Q: The target is a Bacteroides virulence-associated protein E-like domain-containing protein, possibly just one domain of it: MNKIISPKVYFKNLPEWDGTDHLTAFINRVQTTNQALWIETLTKWLCGMVKSELSGKQCNTLVPLIYGEQFIGKTTFIRSILPRELREFYSEKPIGTYGEEIKPPFGYVMFHSSNMEYPILHEAWCYKEMYGNTQKGTRVPSVIYTTSCEQEECCEPFVYFEVTKQIDNESPVNYEQLYAQIMQKLKDE

The starting minibinder has 64 residues: MTVEELRRIIRRAIEEGDGPMLEALFGGLLDDEEFRRIFLALTRAEQREFLRRVREALEARAEQ

Modelled complex:
Amino acid sequence: MNKIISPKVYFKNLPEWDGTDHLTAFINRVQTTNQALWIETLTKWLCGMVKSELSGKQCNTLVPLIYGEQFIGKTTFIRSILPRELREFYSEKPIGTYGEEIKPPFGYVMFHSSNMEYPILHEAWCYKEMYGNTQKGTRVPSVIYTTSCEQEECCEPFVYFEVTKQIDNESPVNYEQLYAQIMQKLKDE
Amino acid sequence: MTVEELRRIIRRAIEEGDGPMLEALFGGLLDDEEFRRIFLALTRAEQREFLRRVREALEARAEQ
């Protein structure tokens, strides 16, 4: 019999962090042309994602954009960010095409897209959540973008990263410890 | 409404510091699919300046 686990319940019922740096190890599966900024940005992004699920008034406003050639492993890495228990809270369903409503996929923990138009709407909904009246069922997901098209110049609001090597999607991930470490970082804020 | 008409309306609201107009346009962006389509045809710079000014208007209202 399967139990339904909310993201907040999942994050609040993690074991104590064992003190090992699971977070940087996970992030370093992706090697980029600016590895220091990649580590800093994705650390903040993961912390922001969990923080926004713990609080209804905080939006994750970082928007990473990952460039890599086809088959370098970008999508597999993105799909591996959430543990199996939270898989139903991941979405990559296209939005913003003709006939579909152009809005954030509310209620998801994270959203992945290659449609570069969505970030401006995500920013708009973040402002409504941060400065407007709270509305039930309007939790804005954390967003992350991929492209296989080389960018000569990155446009706001993206933080752009170019992948330099095949992404390591083979090493096992200890998700309970990964997110326990993130929870400890949030406690230390 | 055309993209150019929206561009002129946004520029005027920004130049005049018209907070109520900025918030009305922001409501349209959130609530009206055709408005969103037209807005997305603006340049990225235009879109971001609009949202920056909307944020300032929202912050000012929240402090009251």
């Amino acid at each position: 019999m399967n139990k339904i686990i909310s993201p907040k319940v999942y994050f609040k019922n993690l074991p104590e962090w064992d003190g090992t740096d699971h977070l940087t190890a996970f992030i370093n599966r992706v090697q980029t042309t600016n590895q220091a900024l990649w580590i800093e940005t994705l650390t903040k992004w993961l912390c922001g994602m969990v923080k926004s699920e713990l609080s209804g008034k905080q939006c994750n406003t970082l928007v990473p954009l990952i460039y890599g050639e086809q088959f370098i492993g970008k999508t597999t890495f993105i799909r591996s960010i959430l543990p199996r228990e939270l898989r139903e809270f991941y979405s990559e369903k296209p939005i913003g095409t003709y006939g579909e409503e152009i809005k954030p996929p509310f209620g998801y923990v994270m959203f992945h897209s290659s449609n570069m138009e969505y970030p401006i709407l995500h920013e708009a909904w973040c402002y409504k959540e941060m400065y407007g009246n709270t509305q039930k069922g309007t939790r804005v997901p954390s967003v992350i973008y991929t492209t296989s098209c080389e960018q000569e110049e990155c446009c706001e609001p993206f933080v752009y990263f170019e992948v330099t090597k095949q992404i390591d999607n083979e090493s096992p991930v200890n998700y309970e410890q990964l997110y326990a470490q993130i929870m400890q970082k949030l406690k230390d804020e | 409404m055309t993209v150019e008409e929206l561009r002129r309306i946004i520029r005027r609201a920004i130049e005049e510091g018209d907070g109520p107009m900025l918030e009305a346009l922001f409501g349209g962006l959130l609530d009206d699919e055709e408005f969103r389509r037209i807005f997305l045809a603006l340049t990225r710079a235009e879109q971001r300046e609009f949202l920056r000014r909307v944020r300032e208007a929202l912050e000012a209202r929240a402090e009251q």

Where do they meet?

A: Mainly along a helical stretch of the target from I120 to Y131, and at loops carrying E101, I102 and E156. The binder uses its second, third and fourth helices. Here, residues numbered above 64 are the target's and the rest are the binder's. All structures and binding effects are computed, not measured. Each mutant is compared with the reference, the best design so far.

Q: Would L to S at position 30 improve on the starting design?

A: No, a large setback is predicted. L30, in helix 2, rests against the target's A124, W125 and K128, and with serine no reliable pose emerges. A small polar side chain probably cannot fill that largely nonpolar patch.

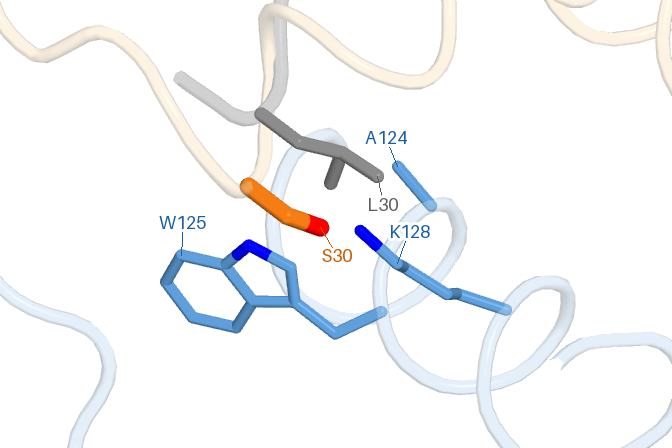
L to S at position 30 beside A124, W125 and K128, with the old side chain gray, the new one orange and target residues blue. Here and below, any dashes link polar atoms that lie close in one sampled model; the text goes by what most predictions agree on, which may be fewer bonds.

Q: True or false: R to A at position 44, Q to E at 47 and R to T at 48 together weaken binding.

A: True, predicted binding is far weaker, with no dependable pose. In helix 4, R44 hydrogen bonds to the target backbone at M116 and E156, Q47 touches I120, and R48 forms salt bridges with E123 and E156. Removing positive charges and adding a negative one probably suits this acidic patch poorly, though no substitution can be singled out.

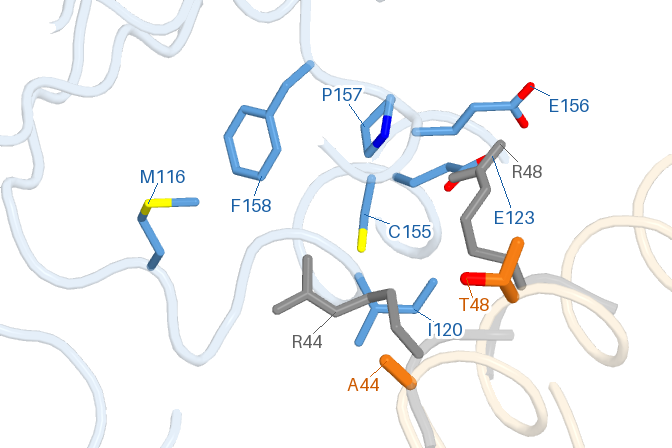
R to T at position 48 and R to A at 44, near target M116, E123 and E156.

Q: Would the mutant with E in place of M at position 21 outcompete the reference?

A: Yes, it is predicted to, and it becomes the reference. Neither side chain at this helix 2 position steadily touches the target. Elsewhere, R44 gains contact with C155 and loses its bond to M116, while L29 leaves L121. These changes don't explain the gain.

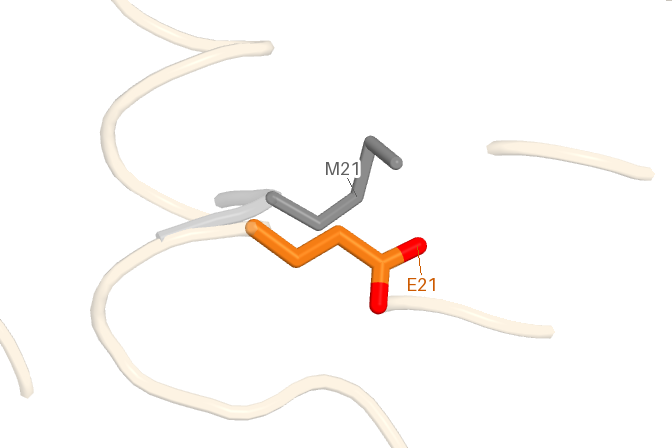
M to E at position 21, with no target residue close enough to draw.

Q: Should I worry about R to Y at position 48, or welcome it?

A: Worry, as binding is predicted to worsen greatly. Tyrosine lies against I120, E123 and P157, but the salt bridges to E123 and E156 disappear. Ring packing apparently cannot replace that charge pairing.

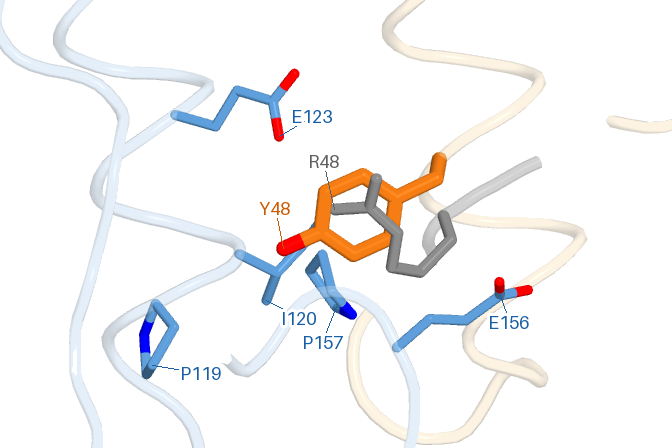
R to Y at position 48, near target I120, E123, E156 and P157.

Q: True or false: R to V at position 55 would favor binding.

A: False, it is expected to disfavor it. Both side chains touch the target's Y127 from helix 4, so the contacts offer no explanation. Valine's low preference for helices may contribute.

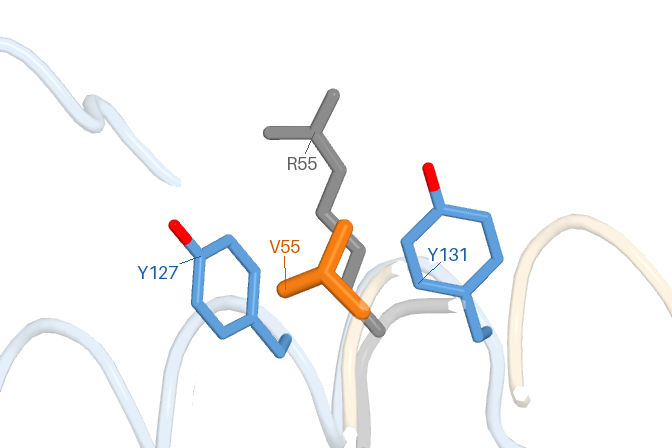
R to V at position 55, near target Y127 and Y131.

Q: Would R to P at position 37, L to I at 40 and R to Y at 48 improve on the reference?

A: No, the prediction is a major setback, without a convincing pose. In helix 3 of the reference, R37 touches I102 and L40 touches I102 and L121. Proline may distort that helix, but Y48 is already very costly alone, so the other substitutions' share is unknown.

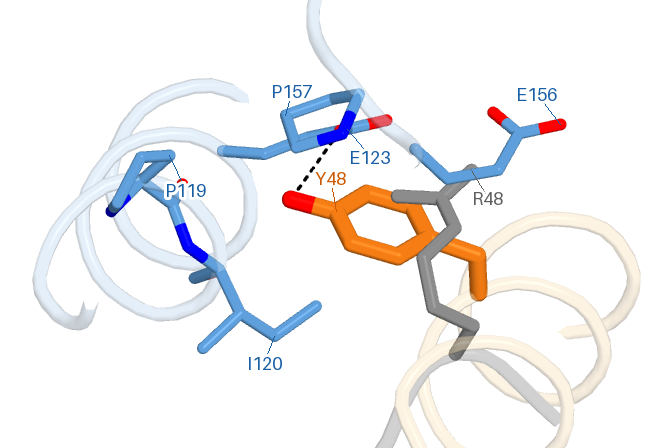
R to Y at position 48, beside target I120, E123 and E156.

Q: True or false: R to I at position 36 makes a weaker binder.

A: True, much weaker by prediction. R36 hydrogen bonds from helix 3 to the backbone of the target's I102. Isoleucine touches I102 and L121, but its side chain cannot make that bond. The pose shifts, and L30, L40 and R48 lose some packing, suggesting that the bond helps position the binder.

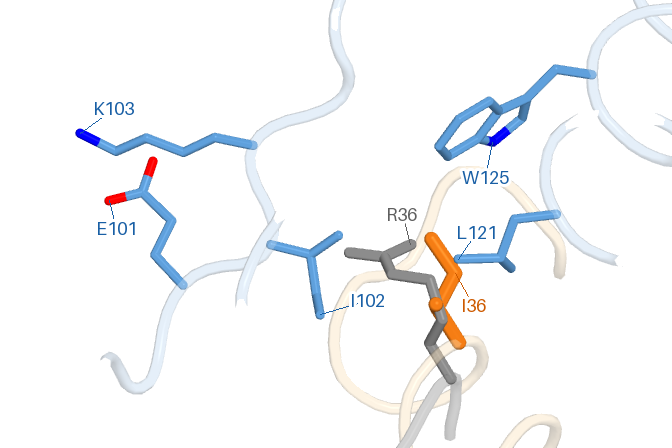
R to I at position 36, near target E101, I102 and L121.

Q: Would a mutant with E to T at position 33 and R to L at 48 outcompete the reference?

A: No, it is predicted to lose. In helix 3, threonine removes a negative charge near the target's E101 and only grazes E100 and E101. Leucine keeps contact with I120 but gives up the salt bridges, which probably outweighs any relief from repulsion.

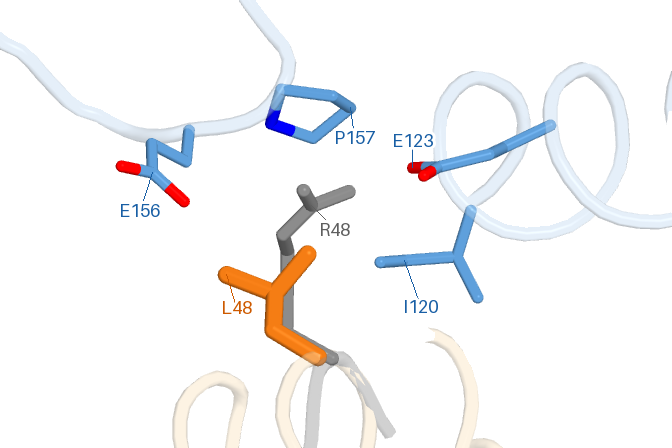
R to L at position 48, near target I120, E123 and E156.

Q: Is E to M at position 59 cause for worry or for hope?

A: Worry, since predicted binding falls sharply. E59, late in helix 4, both touches the target's Y131 and hydrogen bonds to it. Methionine keeps only the packing, so the hydrogen bond seems to be what matters.

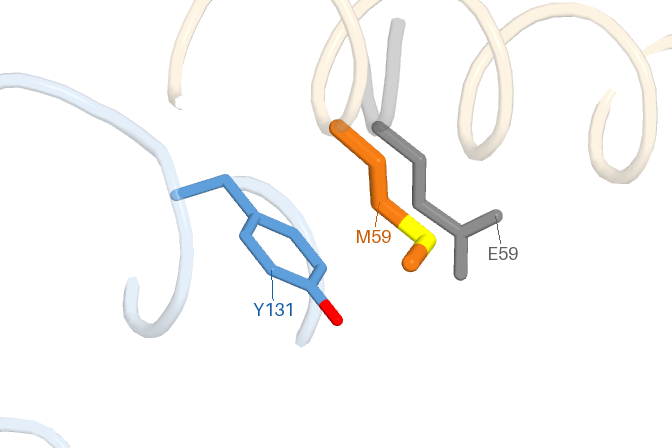
E to M at position 59, beside target Y131.

Q: True or false: E to P at position 33 with R to Q at 36 would favor binding.

A: True, according to the prediction, and both enter the reference. P33 touches E101 without the old like-charge repulsion. Q36 keeps the bond to the I102 backbone and fits against I102 and L121. Elsewhere, L29 regains L121, L40 trades I102 for E117, and R44 bonds to the E156 backbone. Easing repulsion while keeping the bond to I102 may explain the gain, but neither substitution is tested alone.

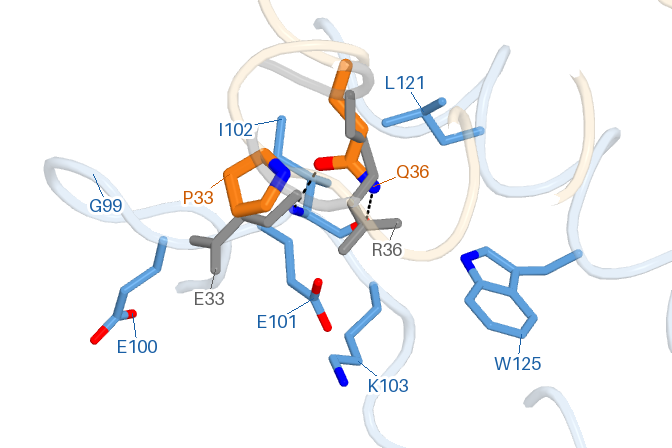
R to Q at position 36 and E to P at 33, near target E101, I102 and L121.

Q: Would switching to the mutant with L to P at position 58 be an improvement?

A: No, it is a severe predicted setback, with no trustworthy pose. L58 nestles against the target's Y127 and Y131. Proline probably sacrifices that packing and disrupts helix 4, since it lacks a backbone amide hydrogen.

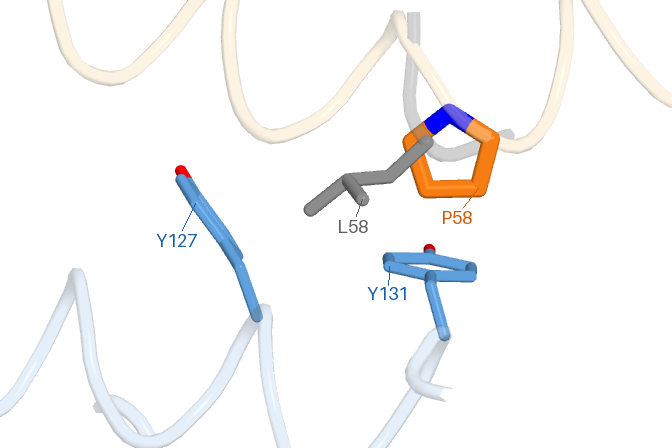
L to P at position 58, laid onto the earlier design's pose near target Y127 and Y131.

Q: True or false: Q to F at position 36 weakens binding.

A: True, modelled binding is far weaker, and the binder cannot be reliably placed. Phenylalanine cannot reproduce glutamine's hydrogen bond to the I102 backbone, and its ring may fit poorly between I102 and L121.

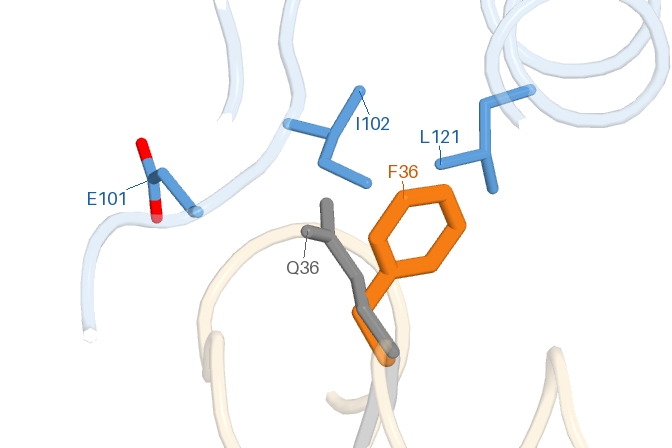
Q to F at position 36, laid onto the earlier design's pose near target E101, I102 and L121.

Q: Would a mutant with F to H at position 26, R to H at 53 and E to A at 63 outcompete the reference?

A: Yes, it is expected to, and all three carry forward. In helix 2, H26 keeps phenylalanine's contacts with A124 and K128, adds Y127, and hydrogen bonds to the A124 backbone. Positions 53 and 63, in helix 4, make no lasting target contact before or after. A ring that also donates a hydrogen bond is a plausible explanation, but its effect isn't isolated.

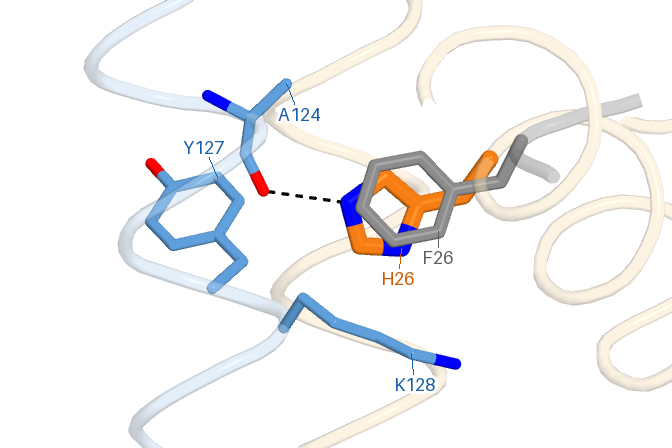
F to H at position 26, near target A124, Y127 and K128.

Q: Should Q to Y at position 47 worry me or encourage me?

A: It should worry you, as binding is predicted to worsen. Tyrosine keeps contact with I120 and adds a hydrogen bond to its backbone. However, L40 exchanges E117 and L121 for I120, L51 loses I120, and D31 approaches the like-charged E101. Those changes may cost more than the new bond provides.

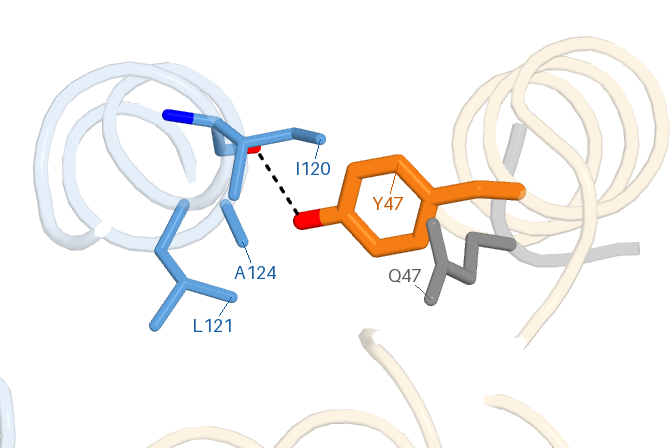
Q to Y at position 47, near target I120, L121 and A124.

Q: True or false: L to I at position 30, P to R at 33 and L to V at 58 would favor binding.

A: False, they are predicted to disfavor it strongly, leaving no credible pose. In the reference, L30 meets A124, W125 and K128, P33 meets E101, and L58 meets Y127 and Y131. Isoleucine and valine branch close to the backbone and may fit these helical sites less well than leucine, but the three effects can't be separated.

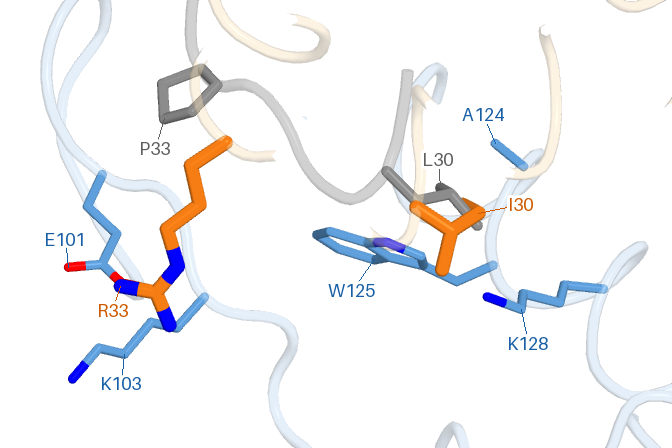
L to I at position 30 and P to R at 33, near target E101, A124, W125 and K128.

Q: Would Q to Y at position 36 improve on the reference?

A: No, a large setback is expected. Tyrosine still touches I102 and L121 but loses the bond to the I102 backbone. L29 also leaves L121, and R44 loses its bond to E156. As with isoleucine, packing alone appears insufficient here.

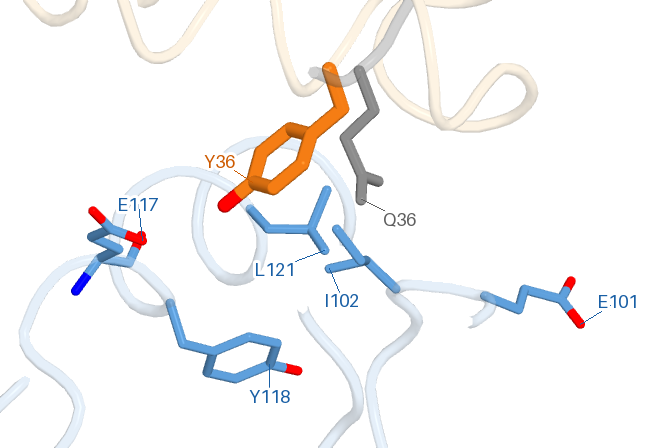
Q to Y at position 36, near target I102, Y118 and L121.

Q: True or false: R to K at position 55 with L to H at 58 makes a weaker binder.

A: True, predicted binding drops steeply, and no clear pose results. R55 lies against Y127, and L58 against Y127 and Y131. Lysine keeps the charge but changes the shape, while histidine brings polarity to a hydrophobic contact. Either or both could be responsible.

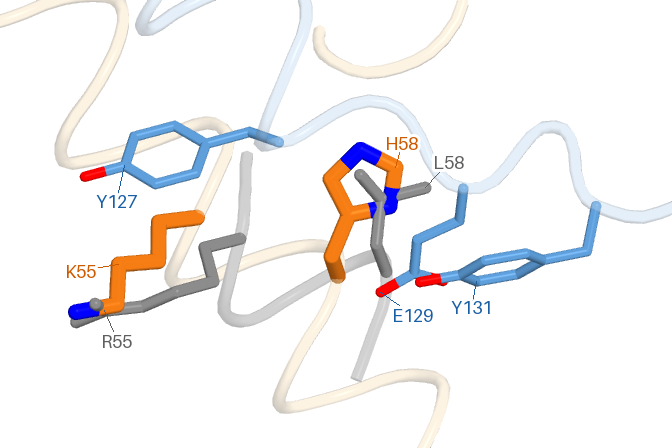
L to H at position 58 and R to K at 55, near target Y127 and Y131.

Q: Which design is best overall?

A: The one combining M to E at position 21, F to H at 26, E to P at 33, R to Q at 36, R to H at 53 and E to A at 63. It is predicted to bind far better than the start, with a confidently modelled interface. Its sequence is: MTVEELRRIIRRAIEEGDGPELEALHGGLLDDPEFQRIFLALTRAEQREFLRHVREALEARAAQ

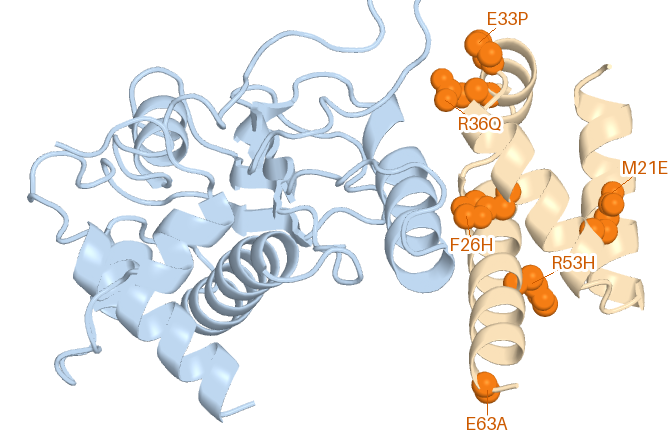
The whole final complex, with the target pale blue, the binder pale orange and side chains that differ from the start as orange spheres.

Q: What does this target want from a binder?

A: The predictions favor a nonpolar core flanked by specific polar contacts. Leucine suits position 30, against A124 and W125, and position 58, against Y127 and Y131. L29, L40 and L51 add packing around I120 and L121. Around that core, they favor arginine at 48 for E123 and E156, glutamate at 59 for Y131, and a side chain at 36, such as glutamine, that hydrogen bonds to the I102 backbone. H26 and R44 also bond to the target backbone, and P33 avoids a like charge beside E101, though their individual contributions are untested.

The predictions disfavor trading the polar contacts at 36, 48 or 59 for packing alone. They also argue against serine at 30, valine at 55, proline at 58, and tyrosine at 47, whose extra hydrogen bond comes with lost packing nearby.